The target is the bacterial divalent-cation tolerance protein CutA: MDTQALQVFVTFPTRESAESVAEGLVANHLAACAQILGPIKSVYRWQGQVESASEWLCLIKTSQKAFQDLANFVKSRHPYEVPEIIAVPICDGIPAYLNWLFESLRI

The starting binder is a nanobody: QVQLQESGGGLVQPGGSLRLSCAASGRTSSNYAMSWFRQAPGKEREFVATAFMKNGGTFYADSVQGRFTVSRDNAKNTVYLQMNSLKPEDTAVYYCAILKGHHGDYGRDYWGQGTQVTVSS

Structure prediction before any mutation:
């Protein structure tokens, strides 16, 4: 592996925005795939109070090399002014899957 | 602080059209999205459409795709919702919102007071 594979997490306020961004990421070769889960219940602290909301979670397979372009694409099309866009390294995986992941990011 | 003011609601016959406006006043960034939601009596608030103020992108709920169009006027910090081919099921209070995100201390979502749209013969 010449580059680090990443699992990226992005949350959205609506199913429609999650679907639109996920499709755009794959179509533009910024992600190998994107999976949409929802609705999820998000629980967080805001101004001293614990609040909750329904959201949609997008699980995105990409690479460290693509991450900045991915983040920029998501930010430009995300309903939130400050979206959650965070990544963890994919430390291991089945070789055939990882090869496919990286091939999907090449034009 | 941001204040949102909707206008343009009213009574219209099925098949008719209405245009809603949402004006933002107060301190706004140049890079934000305005979203339309609606709520019918006894139902949960549901998404209608989003317009991105800087890049012009849009999203629509499936139920309004092809019938509703959002547009923006950045100079006035205003978004418009053009509603065509209106149906009785479009009857609701329509709200505009600027969503801040629920993670971190970035400020609270801003909502307008709503404007009533009634579609009946």
């Amino acid at each position: 592996m010449d580059t680090q594979a990443l699992q990226v997490f992005v949350t959205f306020p609506t199913r429609e925005s999650a679907e639109s961004v996920a499709e755009g990421l794959v179509a533009n070769h910024l992600a190998a795939c994107a999976q949409i889960l929802g609705p999820i219940k998000s629980v967080y602290r805001w101004q001293g109070q614990v609040e909750s909301a329904s959201e949609w979670l997008c699980l995105i397979k990409t690479s460290q090399k693509a991450f900045q372009d991915l983040a920029n694409f998501v930010k430009s099309r995300h309903p939130y002014e400050v979206p959650e866009i965070i990544a963890v390294p994919i430390c291991d995986g089945i070789p055939a899957y990882l090869n496919w992941l990286f091939e999907s990011l090449r034009i | 602080q941001v204040q949102l003011q909707e206008s343009g609601g009213g009574l219209v016959q099925p098949g008719g059209s209405l245009r809603l406006s949402c004006a933002a006043s107060g301190r706004t960034s140049s890079n934000y999205a305005m979203s339309w939601f609606r709520q019918a009596p006894g139902k949960e608030r549901e998404f209608v459409a989003t317009a991105f103020m800087k890049n012009g992108g849009t999203f629509y709920a499936d139920s309004v795709q092809g019938r509703f169009t959002v547009s923006r006027d950045n100079a006035k910090n205003t978004v418009y919702l053009q509603m065509n081919s209106l149906k009785p099921e479009d009857t609701a209070v329509y709200y505009c919102a600027i969503l801040k995100g629920h993670h971190g201390d970035y400020g609270r979502d801003y909502w307008g007071q709503g404007t009533q749209v009634t579609v009946s013969s």

The site on CutA combines helical residues (Arg15 to Ser17, Ser20, Ser76, Arg77), strand residues (Tyr44 to Trp46, Ala53, Glu55) and loops (Pro13, Thr14, His78 to Glu84). Numbering runs sequentially along each chain, not by an antibody scheme. All structures and binding changes here are computed predictions, with nothing measured at the bench. Each candidate is made from the best design so far, the parent, and compared with it.

## Candidate 1: positions 29 and 101

Ser29→Ala/Gly101→Leu alters CDR1 and CDR3 of the starting nanobody, which cannot be placed reliably on CutA. The pair is disfavored by the calculation. The variant has no dependable placement either, so no contacts explain the result.

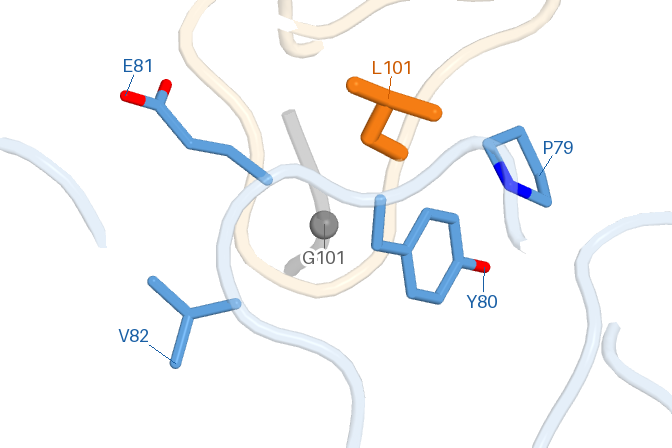
Gly101→Leu is shown with CutA Pro79 to Val82, with the old residue gray, the new one orange and the target blue. These views use one predicted model apiece and draw its polar contacts as dashes; the text follows the consensus of the predictions, so the two can differ.

## Candidate 2: position 55

Asn55→Asp changes a CDR2 residue with no assignable partner so far. The candidate is predicted to bind more tightly and becomes the parent. The nanobody now has a defined pose, with Asp55 forming a salt bridge to CutA Arg77. Asparagine and aspartate are nearly the same shape, so the added charge is the likely cause.

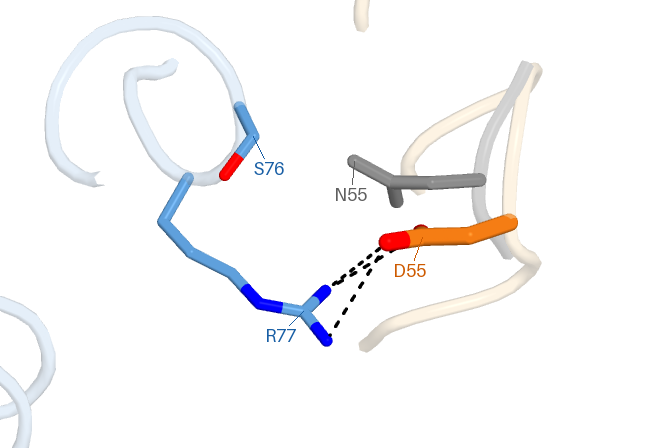
Asn55→Asp is shown with CutA Ser76 and Arg77.

## Candidate 3: position 52

Phe52→Ser removes a CDR2 ring that rests against CutA Arg77 and His78. This is expected to hurt, and the parent stays. The pose becomes uncertain again, probably because a small hydroxyl side chain cannot cover the surface that the ring did.

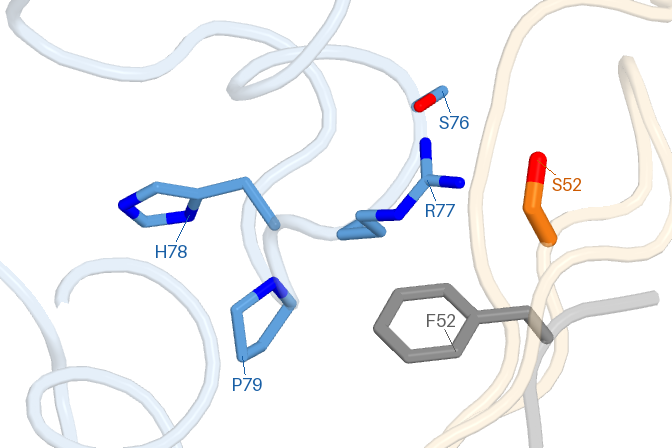
Phe52→Ser is shown with CutA Ser76 to Pro79.

## Candidate 4: positions 52 and 104

Phe52→Leu/Gly104→Ser replaces the same ring and a CDR3 glycine that grazes CutA Trp46. Predicted binding is essentially unchanged, and neither substitution is kept. Leu52 retains target Arg77 but loses His78, while Ser104 reaches target Val82 and binder Phe59 picks up target Ser20. These additions may offset a loss at position 52.

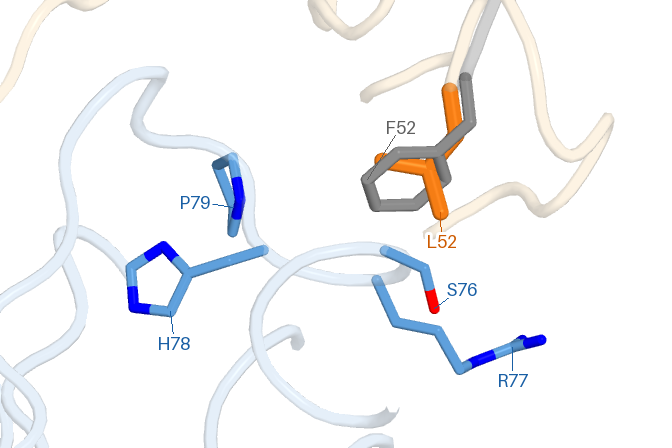
Phe52→Leu is shown with CutA Ser76 to Pro79.

## Candidate 5: positions 29 and 59

In Ser29→Arg/Phe59→Gly, the outgoing serine only brushes CutA Glu81, whereas the CDR2 phenylalanine lies across CutA Glu16, Ser17 and Pro79. The result is a large predicted loss. No reliable pose remains. Stripping away the ring is the likelier cause, though the arginine may contribute.

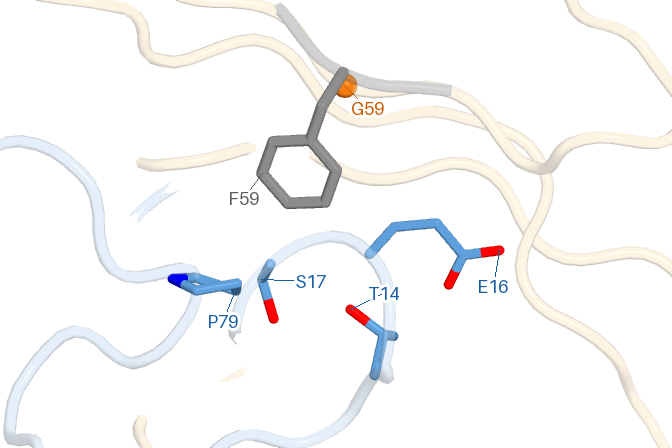
Phe59→Gly, laid onto the parent's pose, is shown with CutA Thr14, Glu16, Ser17 and Pro79.

## Candidate 6: positions 57 and 102

Gly57→Tyr/His102→Arg replaces a CDR2 glycine that skims CutA Arg77 and a CDR3 histidine that sits against CutA Tyr44 and hydrogen-bonds to Glu55. The calculation favors the pair, and both are carried forward.

Tyr57 lies against target Arg77 and hydrogen-bonds to Ser20. Arg102 gives up the histidine's hydrogen bond but spans target Tyr44, Glu55 and Tyr80. Elsewhere, framework Phe37 meets target Thr14, and binder Lys100 gains a main-chain hydrogen bond with target Glu81. Both longer side chains plausibly fill unused space, but their contributions cannot be separated.

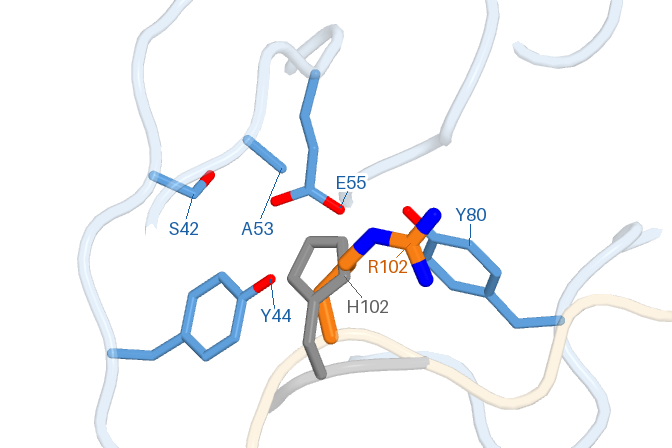
His102→Arg is shown with CutA Tyr44, Ala53, Glu55 and Tyr80.

## Candidate 7: positions 57 and 101

Tyr57→Trp/Gly101→Val swaps the tyrosine contacting CutA Ser20 and Arg77, along with a glycine lightly touching CutA Tyr80 and Val82. This candidate is predicted to bind much more weakly. Its placement is unresolved. Tryptophan lacks the tyrosine's hydroxyl, and a branched valine may crowd the target loop; either could be responsible.

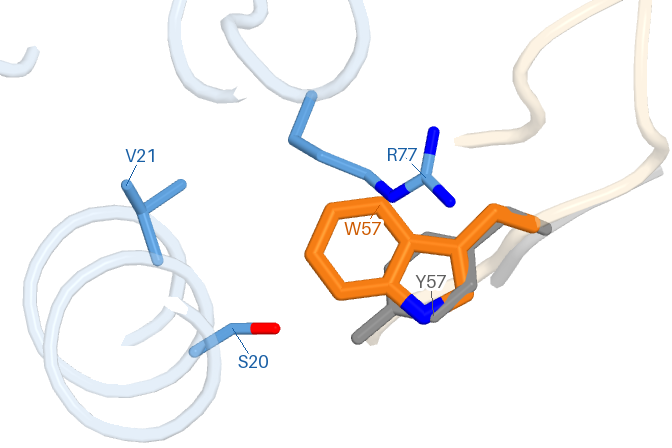
Tyr57→Trp is shown with CutA Ser20, Val21 and Arg77.

## Candidate 8: positions 57 and 108

Tyr57→Glu/Arg108→Trp replaces that tyrosine and a CDR3 arginine that leans on CutA Trp46 and forms a salt bridge with Glu51. Together they are predicted to weaken binding. Glu57 still touches target Arg77, but makes no salt bridge and loses the bond to Ser20. Trp108 meets target Trp46 and Gln47, without the link to Glu51. The lost polar contacts may outweigh the new packing.

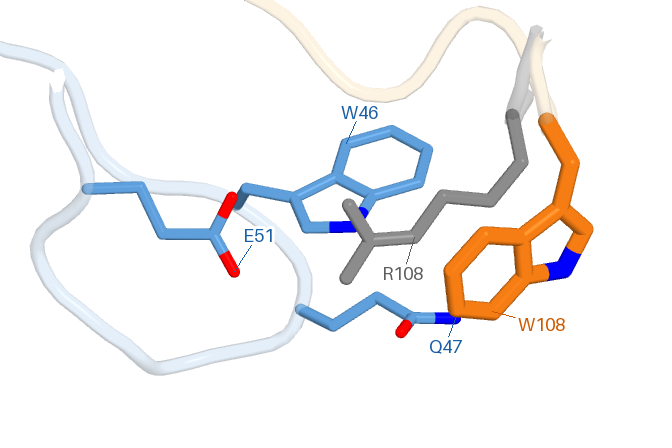
Arg108→Trp is shown with CutA Trp46, Gln47 and Glu51.

## Candidate 9: positions 52 and 101

Phe52→Trp/Gly101→Tyr enlarges both the ring now seated against CutA Ser76, Arg77 and His78 and the glycine beside CutA Tyr80 and Val82. The calculation strongly disfavors this combination. It yields no trustworthy pose, suggesting that at least one position has no room for the added bulk.

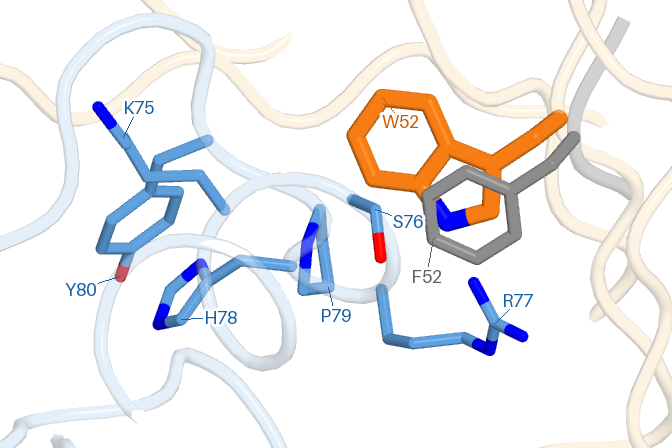
Phe52→Trp is shown with CutA Lys75 to Tyr80.

## Candidate 10: position 107

Gly107→His adds a side chain where CDR3 makes only glancing contact with CutA Trp46. The prediction hardly moves, so the glycine stays. His107 settles against target Tyr44 and Trp46, but that packing may only repay the cost of taking a polar ring out of water.

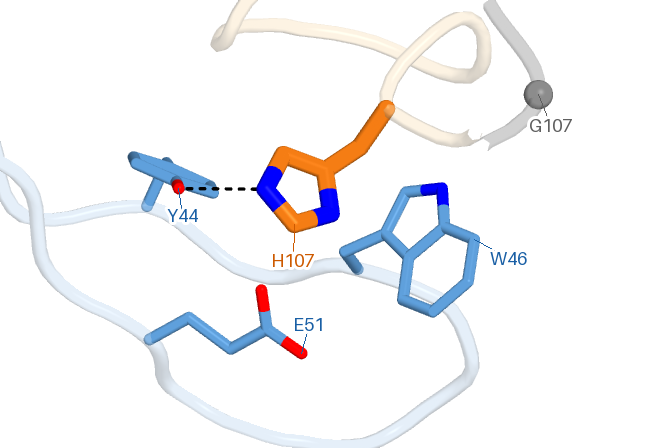
Gly107→His, with the parent laid onto the new pose, is shown with CutA Tyr44, Trp46 and Glu51.

## Candidate 11: position 108

Arg108→Pro changes only the arginine that contacts CutA Trp46 and Glu51. It is expected neither to help nor to hurt, and is not retained. Proline scarcely reaches Trp46, the salt bridge disappears, and binder His103 loses a hydrogen bond to target Glu84. These interactions seem dispensable, unless a stiffer loop compensates.

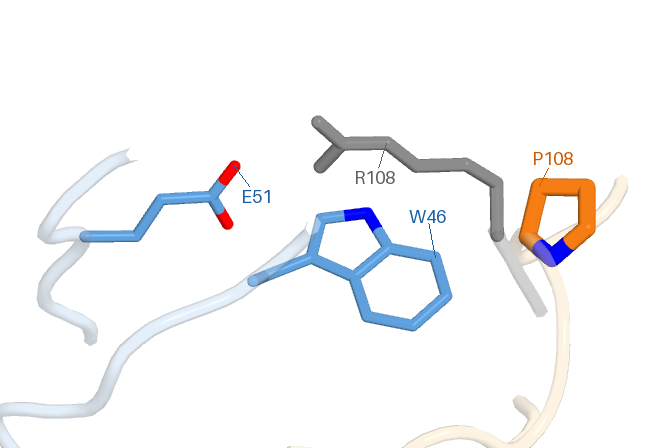
Arg108→Pro is shown with CutA Trp46 and Glu51.

## Candidate 12: positions 59 and 100

Phe59→Leu/Lys100→Phe replaces the ring over CutA Glu16, Ser17 and Pro79, and a CDR3 lysine that forms a salt bridge with CutA Glu81 and main-chain hydrogen bonds with Glu81 and Val82. The outcome is a predicted gain, making this the parent.

Leu59 touches only target Ser17. Phe100 keeps the main-chain bonds and trades the salt bridge for packing against target Val82. Binder His103 now rests on target Glu84 but loses its hydrogen bonds to Glu55 and Glu84, and binder Tyr106 leaves Val82. Covering the nonpolar valine with a ring could explain the gain, although neither substitution is tested alone.

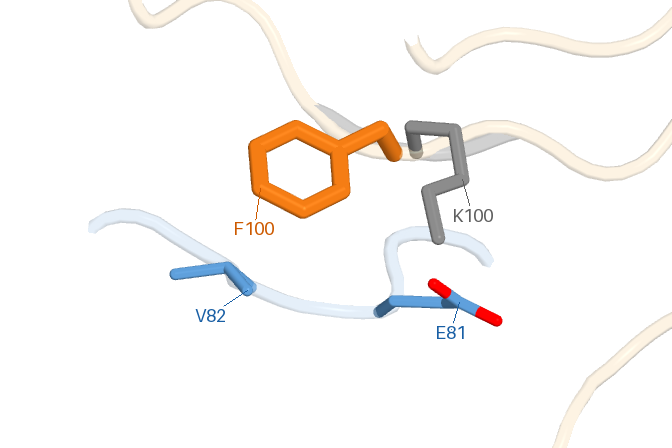
Lys100→Phe is shown with CutA Glu81 and Val82.

## Candidate 13: position 52

Phe52→Leu now comes by itself, removing the ring from CutA Ser76, Arg77 and His78. It is predicted to weaken binding sharply. Leucine keeps only Arg77. Binder Arg27 loses its salt bridge to target Glu81, while binder Ser29 bonds to that glutamate and Arg102 reaches target Ala53. The flat ring apparently fits this patch better. In candidate 4, Ser104 or the different parent may have masked the cost.

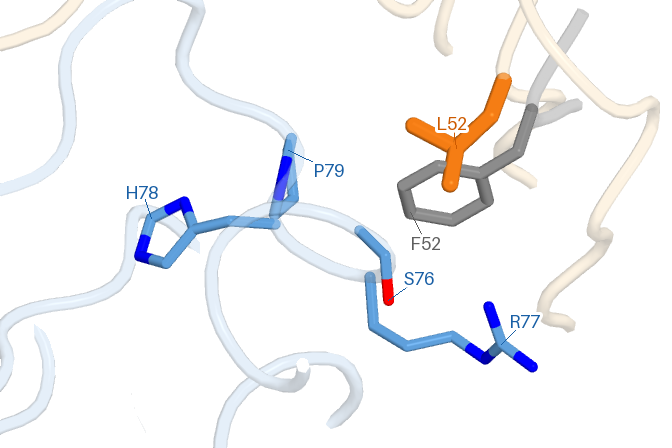
Phe52→Leu is shown with CutA Ser76 to Pro79.

## Candidate 14: position 55

Asp55→Lys reverses the charge paired with CutA Arg77. A predicted loss follows. Lys55 finds no stable partner, binder Phe52 slips off target Ser76, and Ser29 again replaces Arg27 as the binder's link to target Glu81. Together with candidate 2, this suggests that Arg77 prefers a negative charge here to a neutral or positive one.

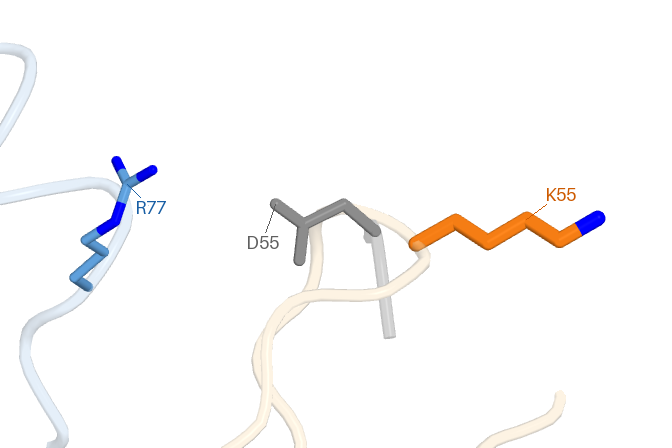
Asp55→Lys is shown with CutA Arg77.

## Candidate 15: position 103

His103→Asp replaces a CDR3 histidine that lies against CutA Val82 and Glu84 and hydrogen-bonds to the Val82 backbone. The substitution is expected to hurt badly. Asp103 makes no lasting contact. Binder Phe52 loses target Ser76, framework Asp62 loses its salt bridge to target Arg15, and Phe100 loses its main-chain bond to target Glu81, though Arg108 gains a bond to target Gln47. Repulsion from Glu84 may unsettle the wider interface.

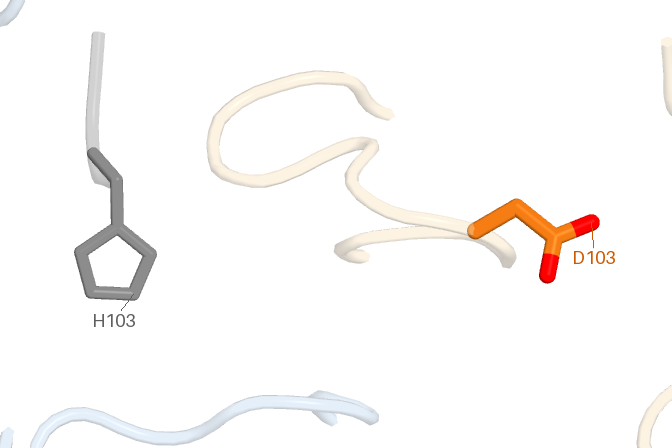
His103→Asp is shown with the parent laid onto the new pose and no target residue near enough to draw.

## Candidate 16: positions 99 and 106

Leu99→Phe/Tyr106→Phe changes CDR3 at a leucine nestled against CutA Pro13 and Tyr80, and at a tyrosine with no persistent partner. The candidate is predicted to bind more weakly. Phe99 keeps the leucine's contacts, including a main-chain bond to target Glu81, and adds Pro79. Phe106 reaches target Val82 and Leu59 reaches target Ser20, but binder Asp62 loses its salt bridge to Arg15. The extra bulk may shift the nanobody, though the contacts give no clear explanation.

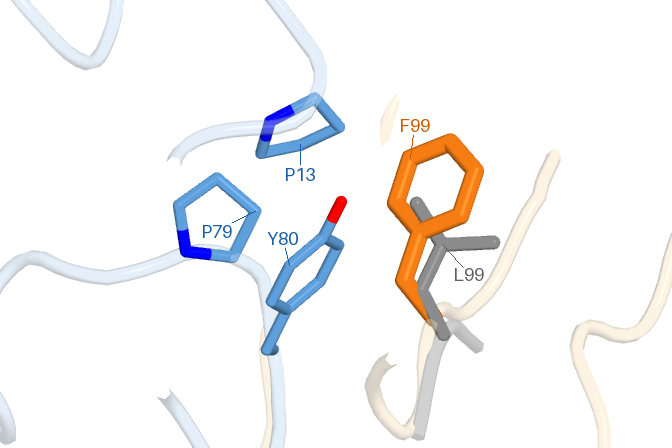
Leu99→Phe is shown with CutA Pro13, Pro79 and Tyr80.

## The final design

The best design is candidate 12, carrying Asn55→Asp/Gly57→Tyr/Phe59→Leu/Lys100→Phe/His102→Arg: QVQLQESGGGLVQPGGSLRLSCAASGRTSSNYAMSWFRQAPGKEREFVATAFMKDGYTLYADSVQGRFTVSRDNAKNTVYLQMNSLKPEDTAVYYCAILFGRHGDYGRDYWGQGTQVTVSS

It is predicted to bind far more tightly than the starting nanobody, with moderate confidence in the modelled interface.

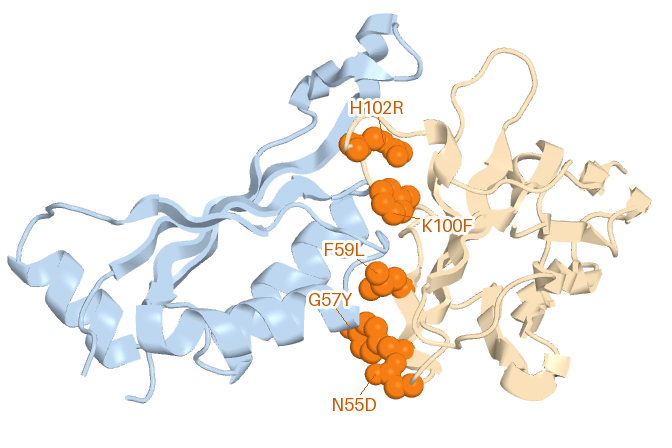
The final complex shows CutA in pale blue and the nanobody in pale orange, with side chains that differ from the start as orange spheres.

## What CutA wants from a binder

Around target Arg77, the predictions favor an acidic residue at binder position 55 and phenylalanine at 52, both supported by single substitutions. Tyrosine at 57 adds a ring against that arginine and a hydrogen bond to target Ser20, though its evidence comes from paired changes.

Along target Tyr80 to Glu84, they favor a CDR3 that pairs backbone to backbone through Leu99 and Phe100, with histidine at 103 against target Val82 and Glu84. A long arginine at 102 and a nonpolar leucine at 59 belong to favored pairs, as does Phe100. Binder Arg27 and Asp62 supply salt bridges, while framework Phe37 and Phe47 cover target Thr14.

The predictions argue against shrinking Phe52, putting a positive charge at 55 or placing aspartate at 103. Enlarging Phe52 or Gly101 and reducing position 59 to glycine also look risky, although each is seen only alongside another substitution. Changing the contacts with target Trp46 brings no predicted benefit, and extra packing elsewhere does not by itself ensure a predicted gain.